Target, a bacteriophage protein from Yersiniaceae: MRELKPNEQINRLSGAVKDMDCLSRQALSEIVAITDLLLHWMESPECYHHIDKVADALTLISYRAQETIDNVGREAESVGCEYVDHDRERRHAAAHQYKTGRGEHA

Starting design, a 68-residue minibinder: GDSEEVAAAKAALRKRAMEAIEELEMDETLRNAMRFLLRMLDETDDAEMLDALEFVLFVLEAWAERQR

The site on the target is helical. It combines a nonpolar surface (A33, I34, L37, L38, W41, A57, L60, I61, Y63) with charged residues that include E30, D36, K53, D56, R64 and E67. The binder meets it with its second and third helices. All structures and binding outcomes described here come from prediction rather than measurement. Each candidate carries mutations in the binder and is compared with the working design, the best so far.

## Candidate 1

For the E43A/R66L variant, the predicted binding affinity declines. Alanine removes a binder glutamate from beside target E67, relieving a like-charge pairing, but only grazes target Y63. Binder R39 switches its salt bridge from target E30 to E67, and position 66 hardly reaches target H40 as either residue. These contacts do not clearly explain the decline.

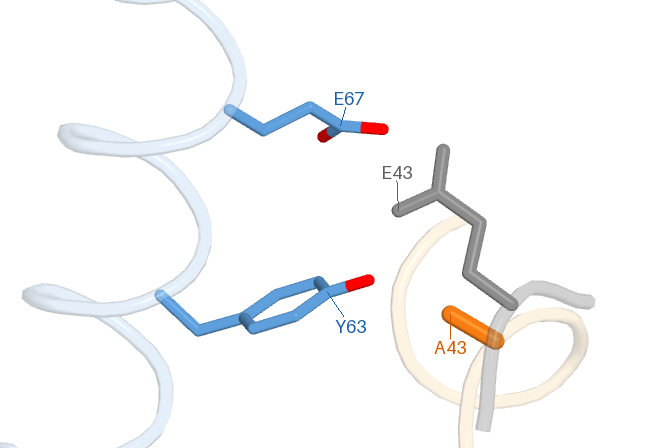
E43A beside target Y63 and E67, with the old side chain gray, the new one orange and target residues blue. Only one of the repeated predictions is pictured each time, with dashes for its possible hydrogen bonds; the text follows the consensus of the predictions, so the two can differ.

## Candidate 2

Predicted binding with R39I/F55I worsens sharply, and no reliable pose emerges. In the working design, binder R39 hydrogen-bonds to target Q26 and pairs with E30, while binder F55 rests against target W41, K53 and V54. Isoleucine offers neither the charge nor the broad ring, so either loss could be responsible.

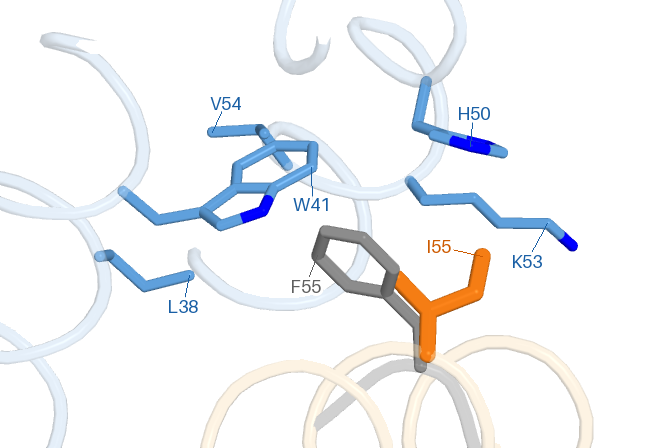
F55I laid onto the earlier pose, with target L38, W41, H50, K53 and V54.

## Candidate 3

The modelled interaction made by the E43R/A47M/V56L variant gains strength over the working design. Binder R43 turns the like-charge pairing with target E67 into a salt bridge. Binder L56 packs against target L38 and A57, where the shorter valine scarcely reached the surface. Position 47 makes no steady contact before or after. Charge matching and better filling probably both help, and all three mutations are carried forward.

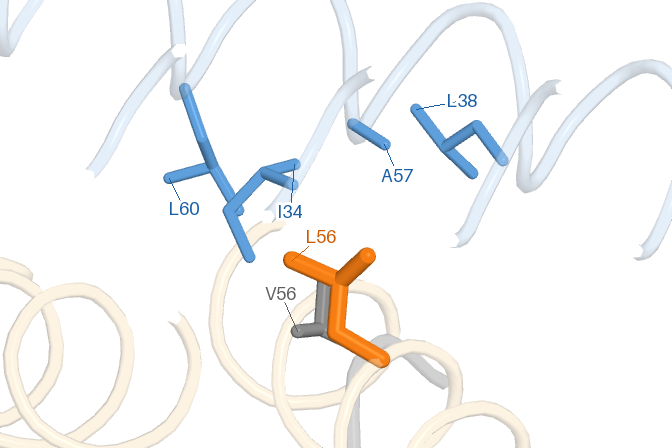
V56L with target I34, L38, A57 and L60.

## Candidate 4

Predicted affinity after F55M/W63L stands far below that of the working design, and the binder has no dependable placement. Binder F55 had covered target L38, W41, K53 and V54, and binder W63 had lain against target D36, L37 and H40. Both replacements are nonpolar, so hydrophobicity alone appears insufficient in at least one of these positions.

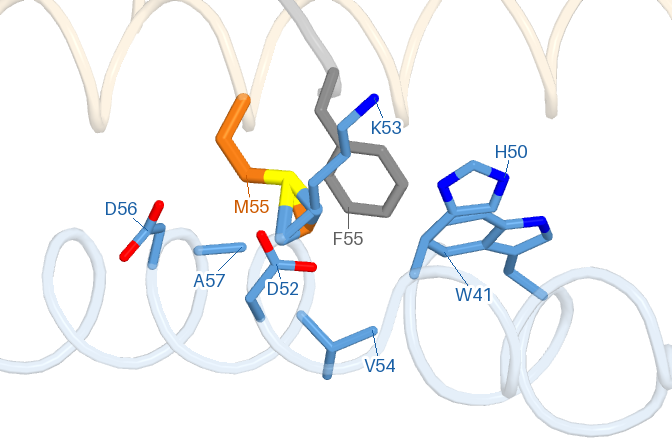
F55M with target W41, H50, K53, V54, D56 and their neighbours.

## Candidate 5

For the A52H/F58W/L60V variant, the computed affinity declines steeply. Binder H52 adds a hydrogen bond to target D56 and reaches L60, and binder W58 meets target W41 more fully than phenylalanine did. Shortening binder L60 to valine, however, nearly removes its contact with target L37. That loss may contribute, as may poor accommodation of the larger rings.

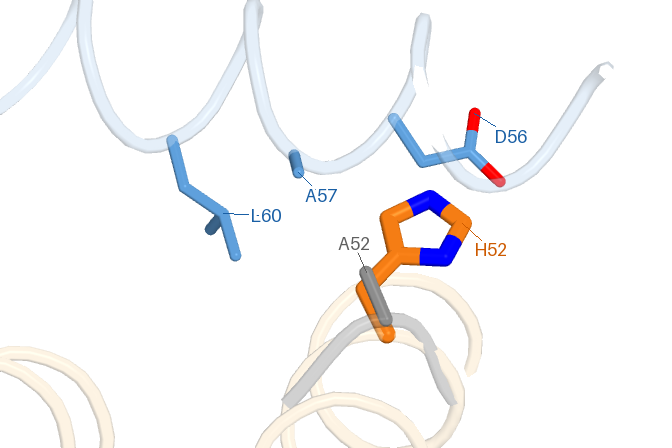
A52H with target D56, A57 and L60.

## Candidate 6

Binding with R39Q/L56W is predicted to worsen greatly. Neutral glutamine gives up the salt bridge from binder position 39 to target E30. Binder W56 keeps the leucine's contacts and adds target W41 and a hydrogen bond to the K53 backbone, but binder F55 loses target V54. The added contacts may not offset the lost arginine, or the bulky ring may disturb nearby packing.

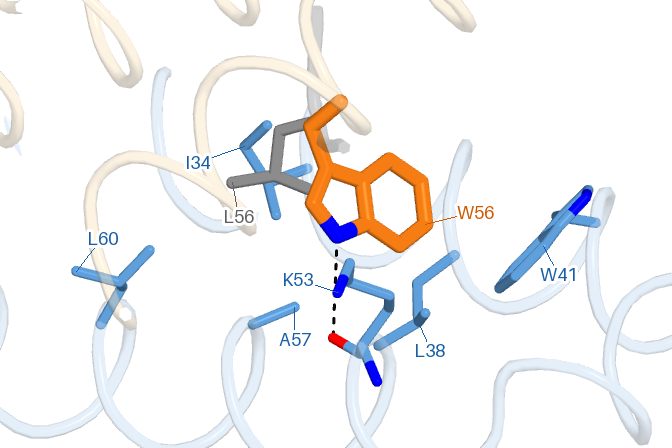
L56W with target I34, L38, W41, K53, A57 and L60.

## Candidate 7

The interaction made by the A33H/R35L/R39K variant loses much of its predicted strength against the working design. Binder H33 hydrogen-bonds to target D36, but the pose shifts. Binder L35 cannot make the arginine's hydrogen bond to target S29 or its salt bridge with E30, and binder K39, though still positive, only brushes E30. Losing both arginines around this glutamate is a plausible cause.

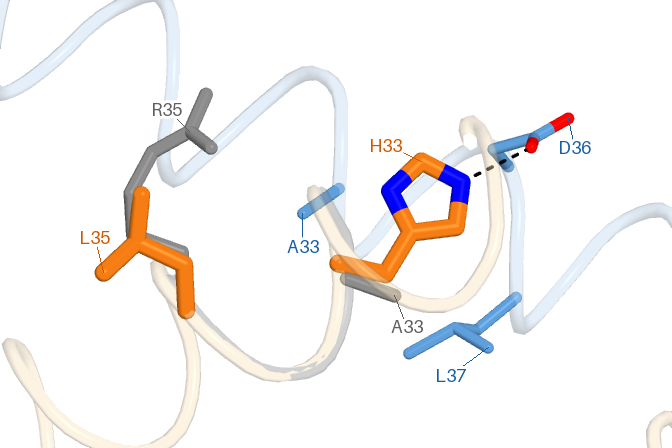
A33H and R35L with target A33, D36 and L37, the old binder laid onto the new pose.

## Candidate 8

Modelled affinity after F36H/M49F/W63Y falls far below that of the working design. Binder F36 had been seated among target E30, I34, L60, I61 and R64. In a shifted pose, the more polar histidine keeps only R64 of these and hydrogen-bonds to target E67. Binder F49 trades target D56 for Y63, and binder Y63 just grazes target H40. The lost nonpolar packing at position 36 is a likely contributor.

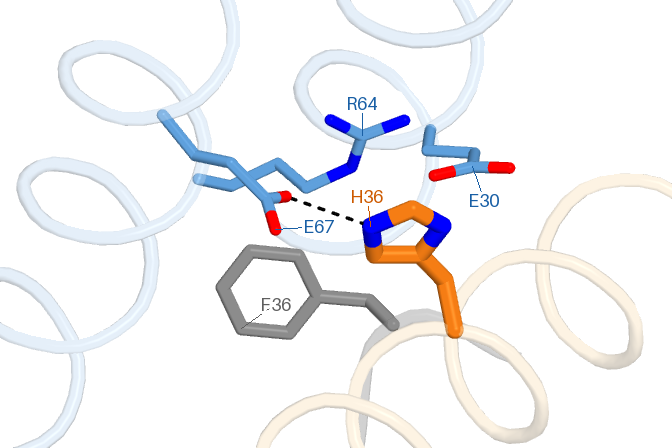
F36H with target E30, R64 and E67, the old binder laid onto the new pose.

## Candidate 9

For the A52M/R66K variant, the predicted affinity drops markedly. Methionine extends binder position 52 from target D56 to L60, while position 66 stays at the fringe of target H40. Elsewhere, binder M40 loses target R64 and binder E48 leaves target D56. The longer side chain may displace its neighbours, although the contacts hardly account for so large a drop.

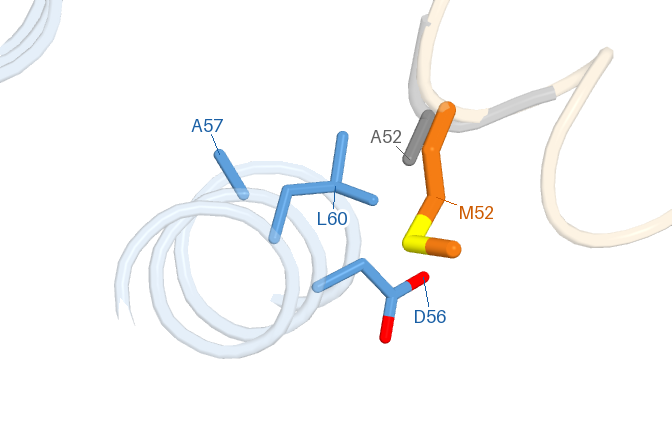
A52M with target D56, A57 and L60.

## Candidate 10

Computed binding with N32K/A52S worsens substantially. Binder K32 lies against target S29 as asparagine did, and binder S52 adds a hydrogen bond to target D56. Binder R39 exchanges target E30 for E67, and binder A33 moves from target L37 to I34. Since serine is small, bulk cannot be a general explanation for losses involving position 52, and the cause here is unclear.

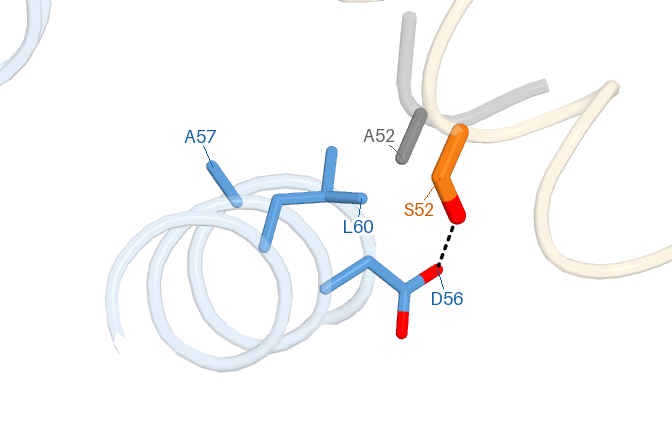
A52S with target D56, A57 and L60.

## Candidate 11

The F36Q/M49F variant is predicted to interact far more weakly than the working design and yields no trustworthy pose. Glutamine puts a polar amide where binder F36 met target I34, L60 and I61, consistent with a need for a nonpolar ring. However, both candidates that replace F36 also swap binder M49, which lies on target D56 and L60, for phenylalanine, so the effects cannot be separated.

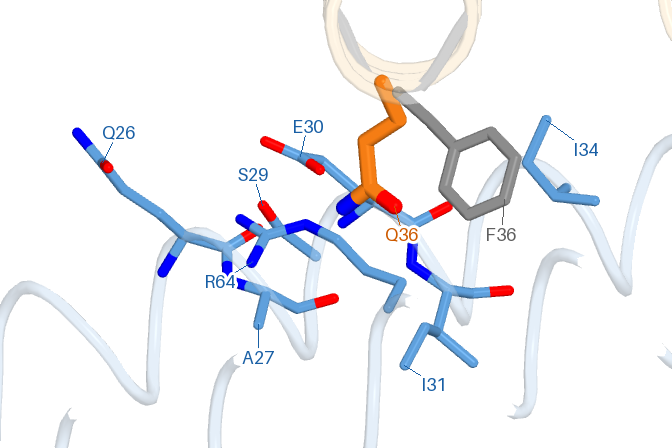
F36Q laid onto the earlier pose, with target Q26, S29, E30, I31, I34 and R64 among the residues drawn.

## Candidate 12

Expected affinity after A33K/R39Q stands below that of the working design. Binder K33 retains contact with target L37 and forms a salt bridge with D36, while binder Q39 loses the one with target E30. The pose shifts, and binder T29 and N32 leave target A33 and S29, respectively. The new ion pair apparently does not compensate.

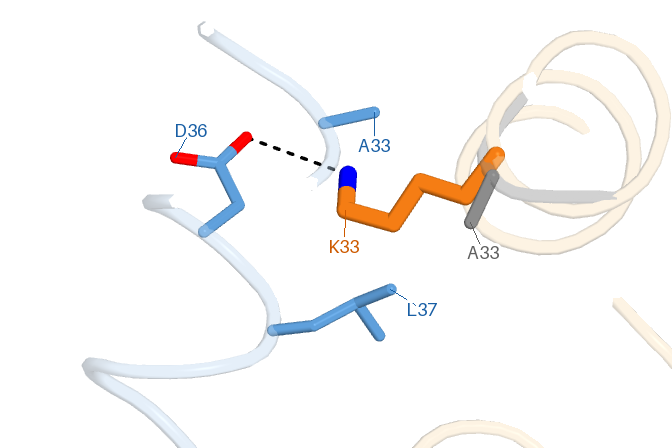
A33K with target A33, D36 and L37, the old binder laid onto the new pose.

## Candidate 13

For the N32Q/L53M variant, the modelled affinity declines. Both mutations are conservative: binder Q32 still meets target S29, and binder M53 still meets target L60. Binder M49 even gains target T59, so the contacts offer no explanation.

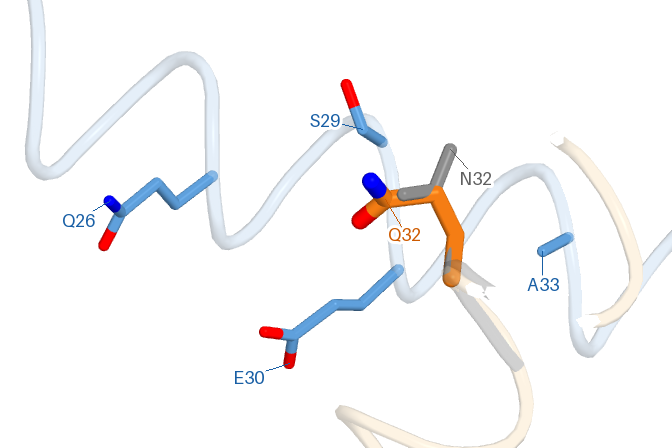
N32Q with target Q26, S29, E30 and A33.

## Candidate 14

Predicted binding with R39Y/A52R/F55D worsens severely, and the pose shifts. Binder R52 forms a salt bridge with target D56, and binder Y39 hydrogen-bonds to target E67 instead of pairing with E30. Binder D55 abandons the phenylalanine's packing against target L38, W41 and V54 and brings a negative charge near target D52 and D56. Repulsion and lost packing probably outweigh the new polar contacts.

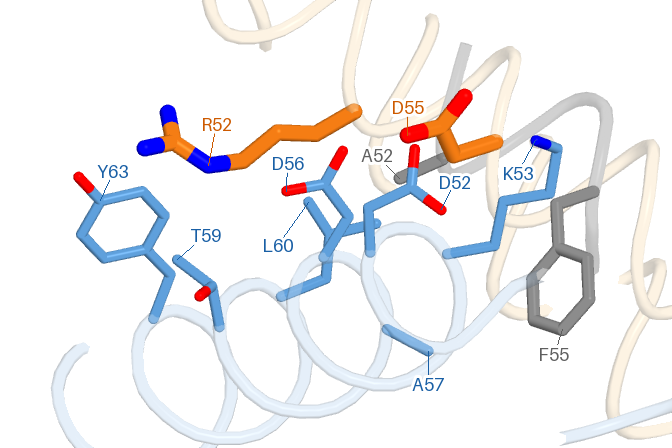
F55D and A52R with target D52, K53, D56, A57, T59, L60 and Y63.

## Candidate 15

The computed interaction made by the T29S/V59L variant gains strength over the working design. Binder S29 has less contact with target A33 than threonine had, and binder L59 packs against target W41, where valine met both L37 and W41. Binder M49 gains target T59, while binder R39 loses its salt bridge with target E30. Leucine may fit the tryptophan better or favor the helix, but the contacts do not establish why. Both mutations are carried forward.

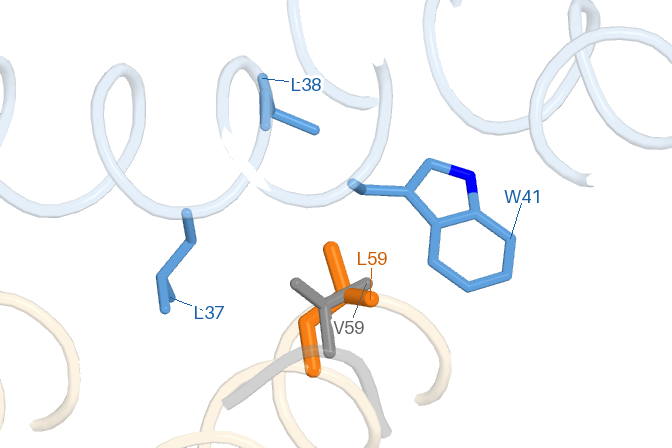
V59L with target L37, L38 and W41.

## Candidate 16

Predicted affinity after E48D/A52V stands below that of the working design. The shorter binder D48 withdraws from target D56, easing a like-charge pairing, and binder V52 adds target A57 and L60. Yet binder M49 loses target D56 and T59, and binder L56 loses target A57. The branched valine may gain its contacts at its neighbours' expense.

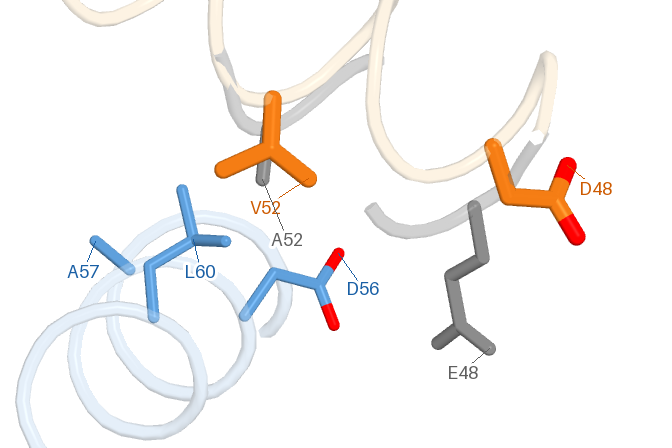
A52V and E48D with target D56, A57 and L60.

## Candidate 17

For the D27N/D46S variant, the predicted affinity holds steady. Both positions lie in binder loops and make no lasting target contact before or after, which probably explains why removing their charges matters little. The working design is unchanged.

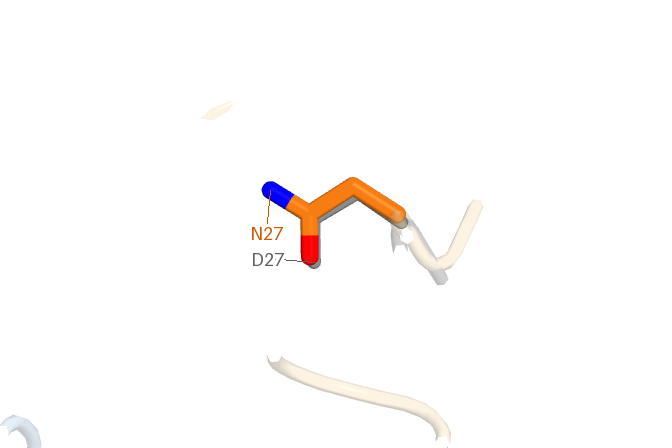
D27N, with no target residue close enough to be drawn.

## Candidate 18

Modelled binding with E48R/W63S improves. Binder R48 replaces the like-charge pairing with target D56 by a salt bridge, and binder M40 gains target L60 and Y63. Serine at binder position 63 gives up the tryptophan's packing against target L37 and H40, so that ring is dispensable in this combination. The charge reversal is the likelier source of the gain, though it is not tested alone. Both mutations are carried forward.

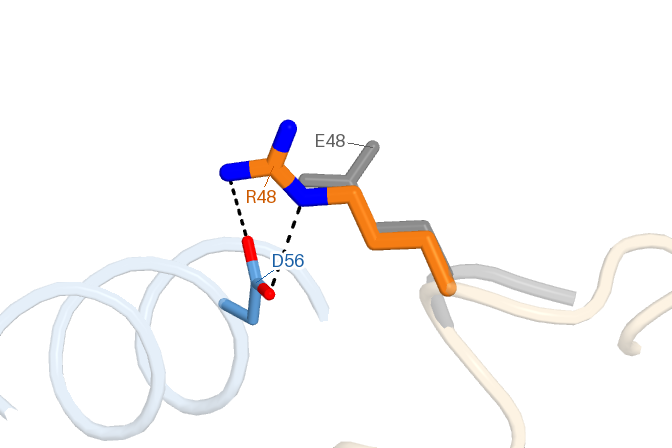
E48R with target D56.

## Candidate 19

The N32D/A33K variant loses much of the working design's predicted strength, and its pose is unreliable. Binder N32 had rested on target S29, with binder A33 lightly touching target A33, I34 and L37. Aspartate may be repelled by nearby target E30, and lysine may be too long for the alanine's space.

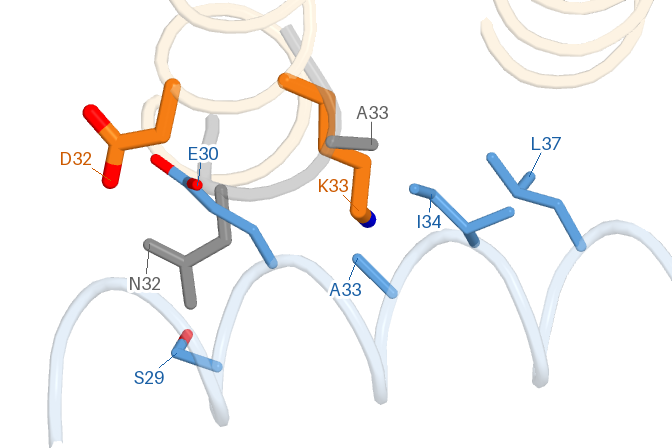
A33K and N32D with target S29, E30, A33, I34 and L37.

## Final design

The best design overall is candidate 18, which carries T29S/E43R/A47M/E48R/V56L/V59L/W63S. Its interface is confidently modelled, and it is predicted to bind far better than the starting design.

Final sequence: GDSEEVAAAKAALRKRAMEAIEELEMDESLRNAMRFLLRMLDRTDDMRMLDALEFLLFLLEASAERQR

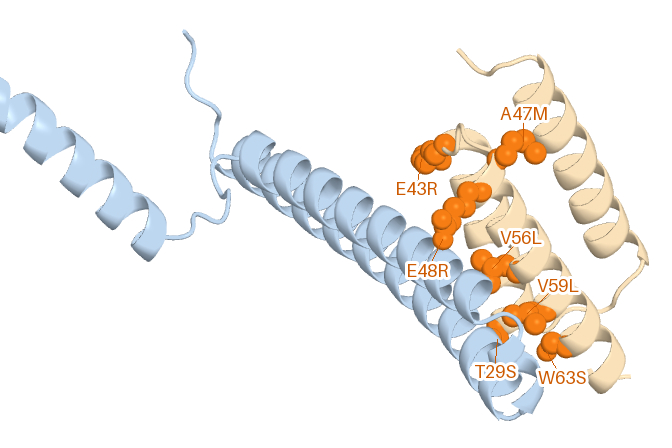
The final complex, with the target pale blue, the binder pale orange and side chains that differ from the start as orange spheres.

## What the target wants from a binder

The predictions favor a nonpolar centre bordered by arginines, although no mutation is tested singly. Binder F36 sits against target I34, L60 and I61, and binder F55 against target L38 and W41. Every candidate replacing either phenylalanine fares far worse. Leucines at binder positions 56 and 59 fill the surface formed by target I34, L37, L38, W41 and A57, while binder M40, M49 and L53 cover target L60.

At the border, the favored pairings are binder R35 with target E30, binder R43 with target E67, and binder R48 with target D56. Binder R39 is also worth keeping: every candidate replacing it declines, even though its salt bridge is absent from the final model, where it lies against target R64. Binder position 63 can be small, and loop positions 27 and 46 tolerate neutral polar residues.

The predictions argue against acidic side chains facing the target's acidic residues, polar replacements for the two phenylalanines, and changes to binder N32, A33 or A52. Added hydrogen bonds or salt bridges at positions 33 and 52 repeatedly accompany weaker predicted binding, so a new contact is best judged together with what happens to the packing around it.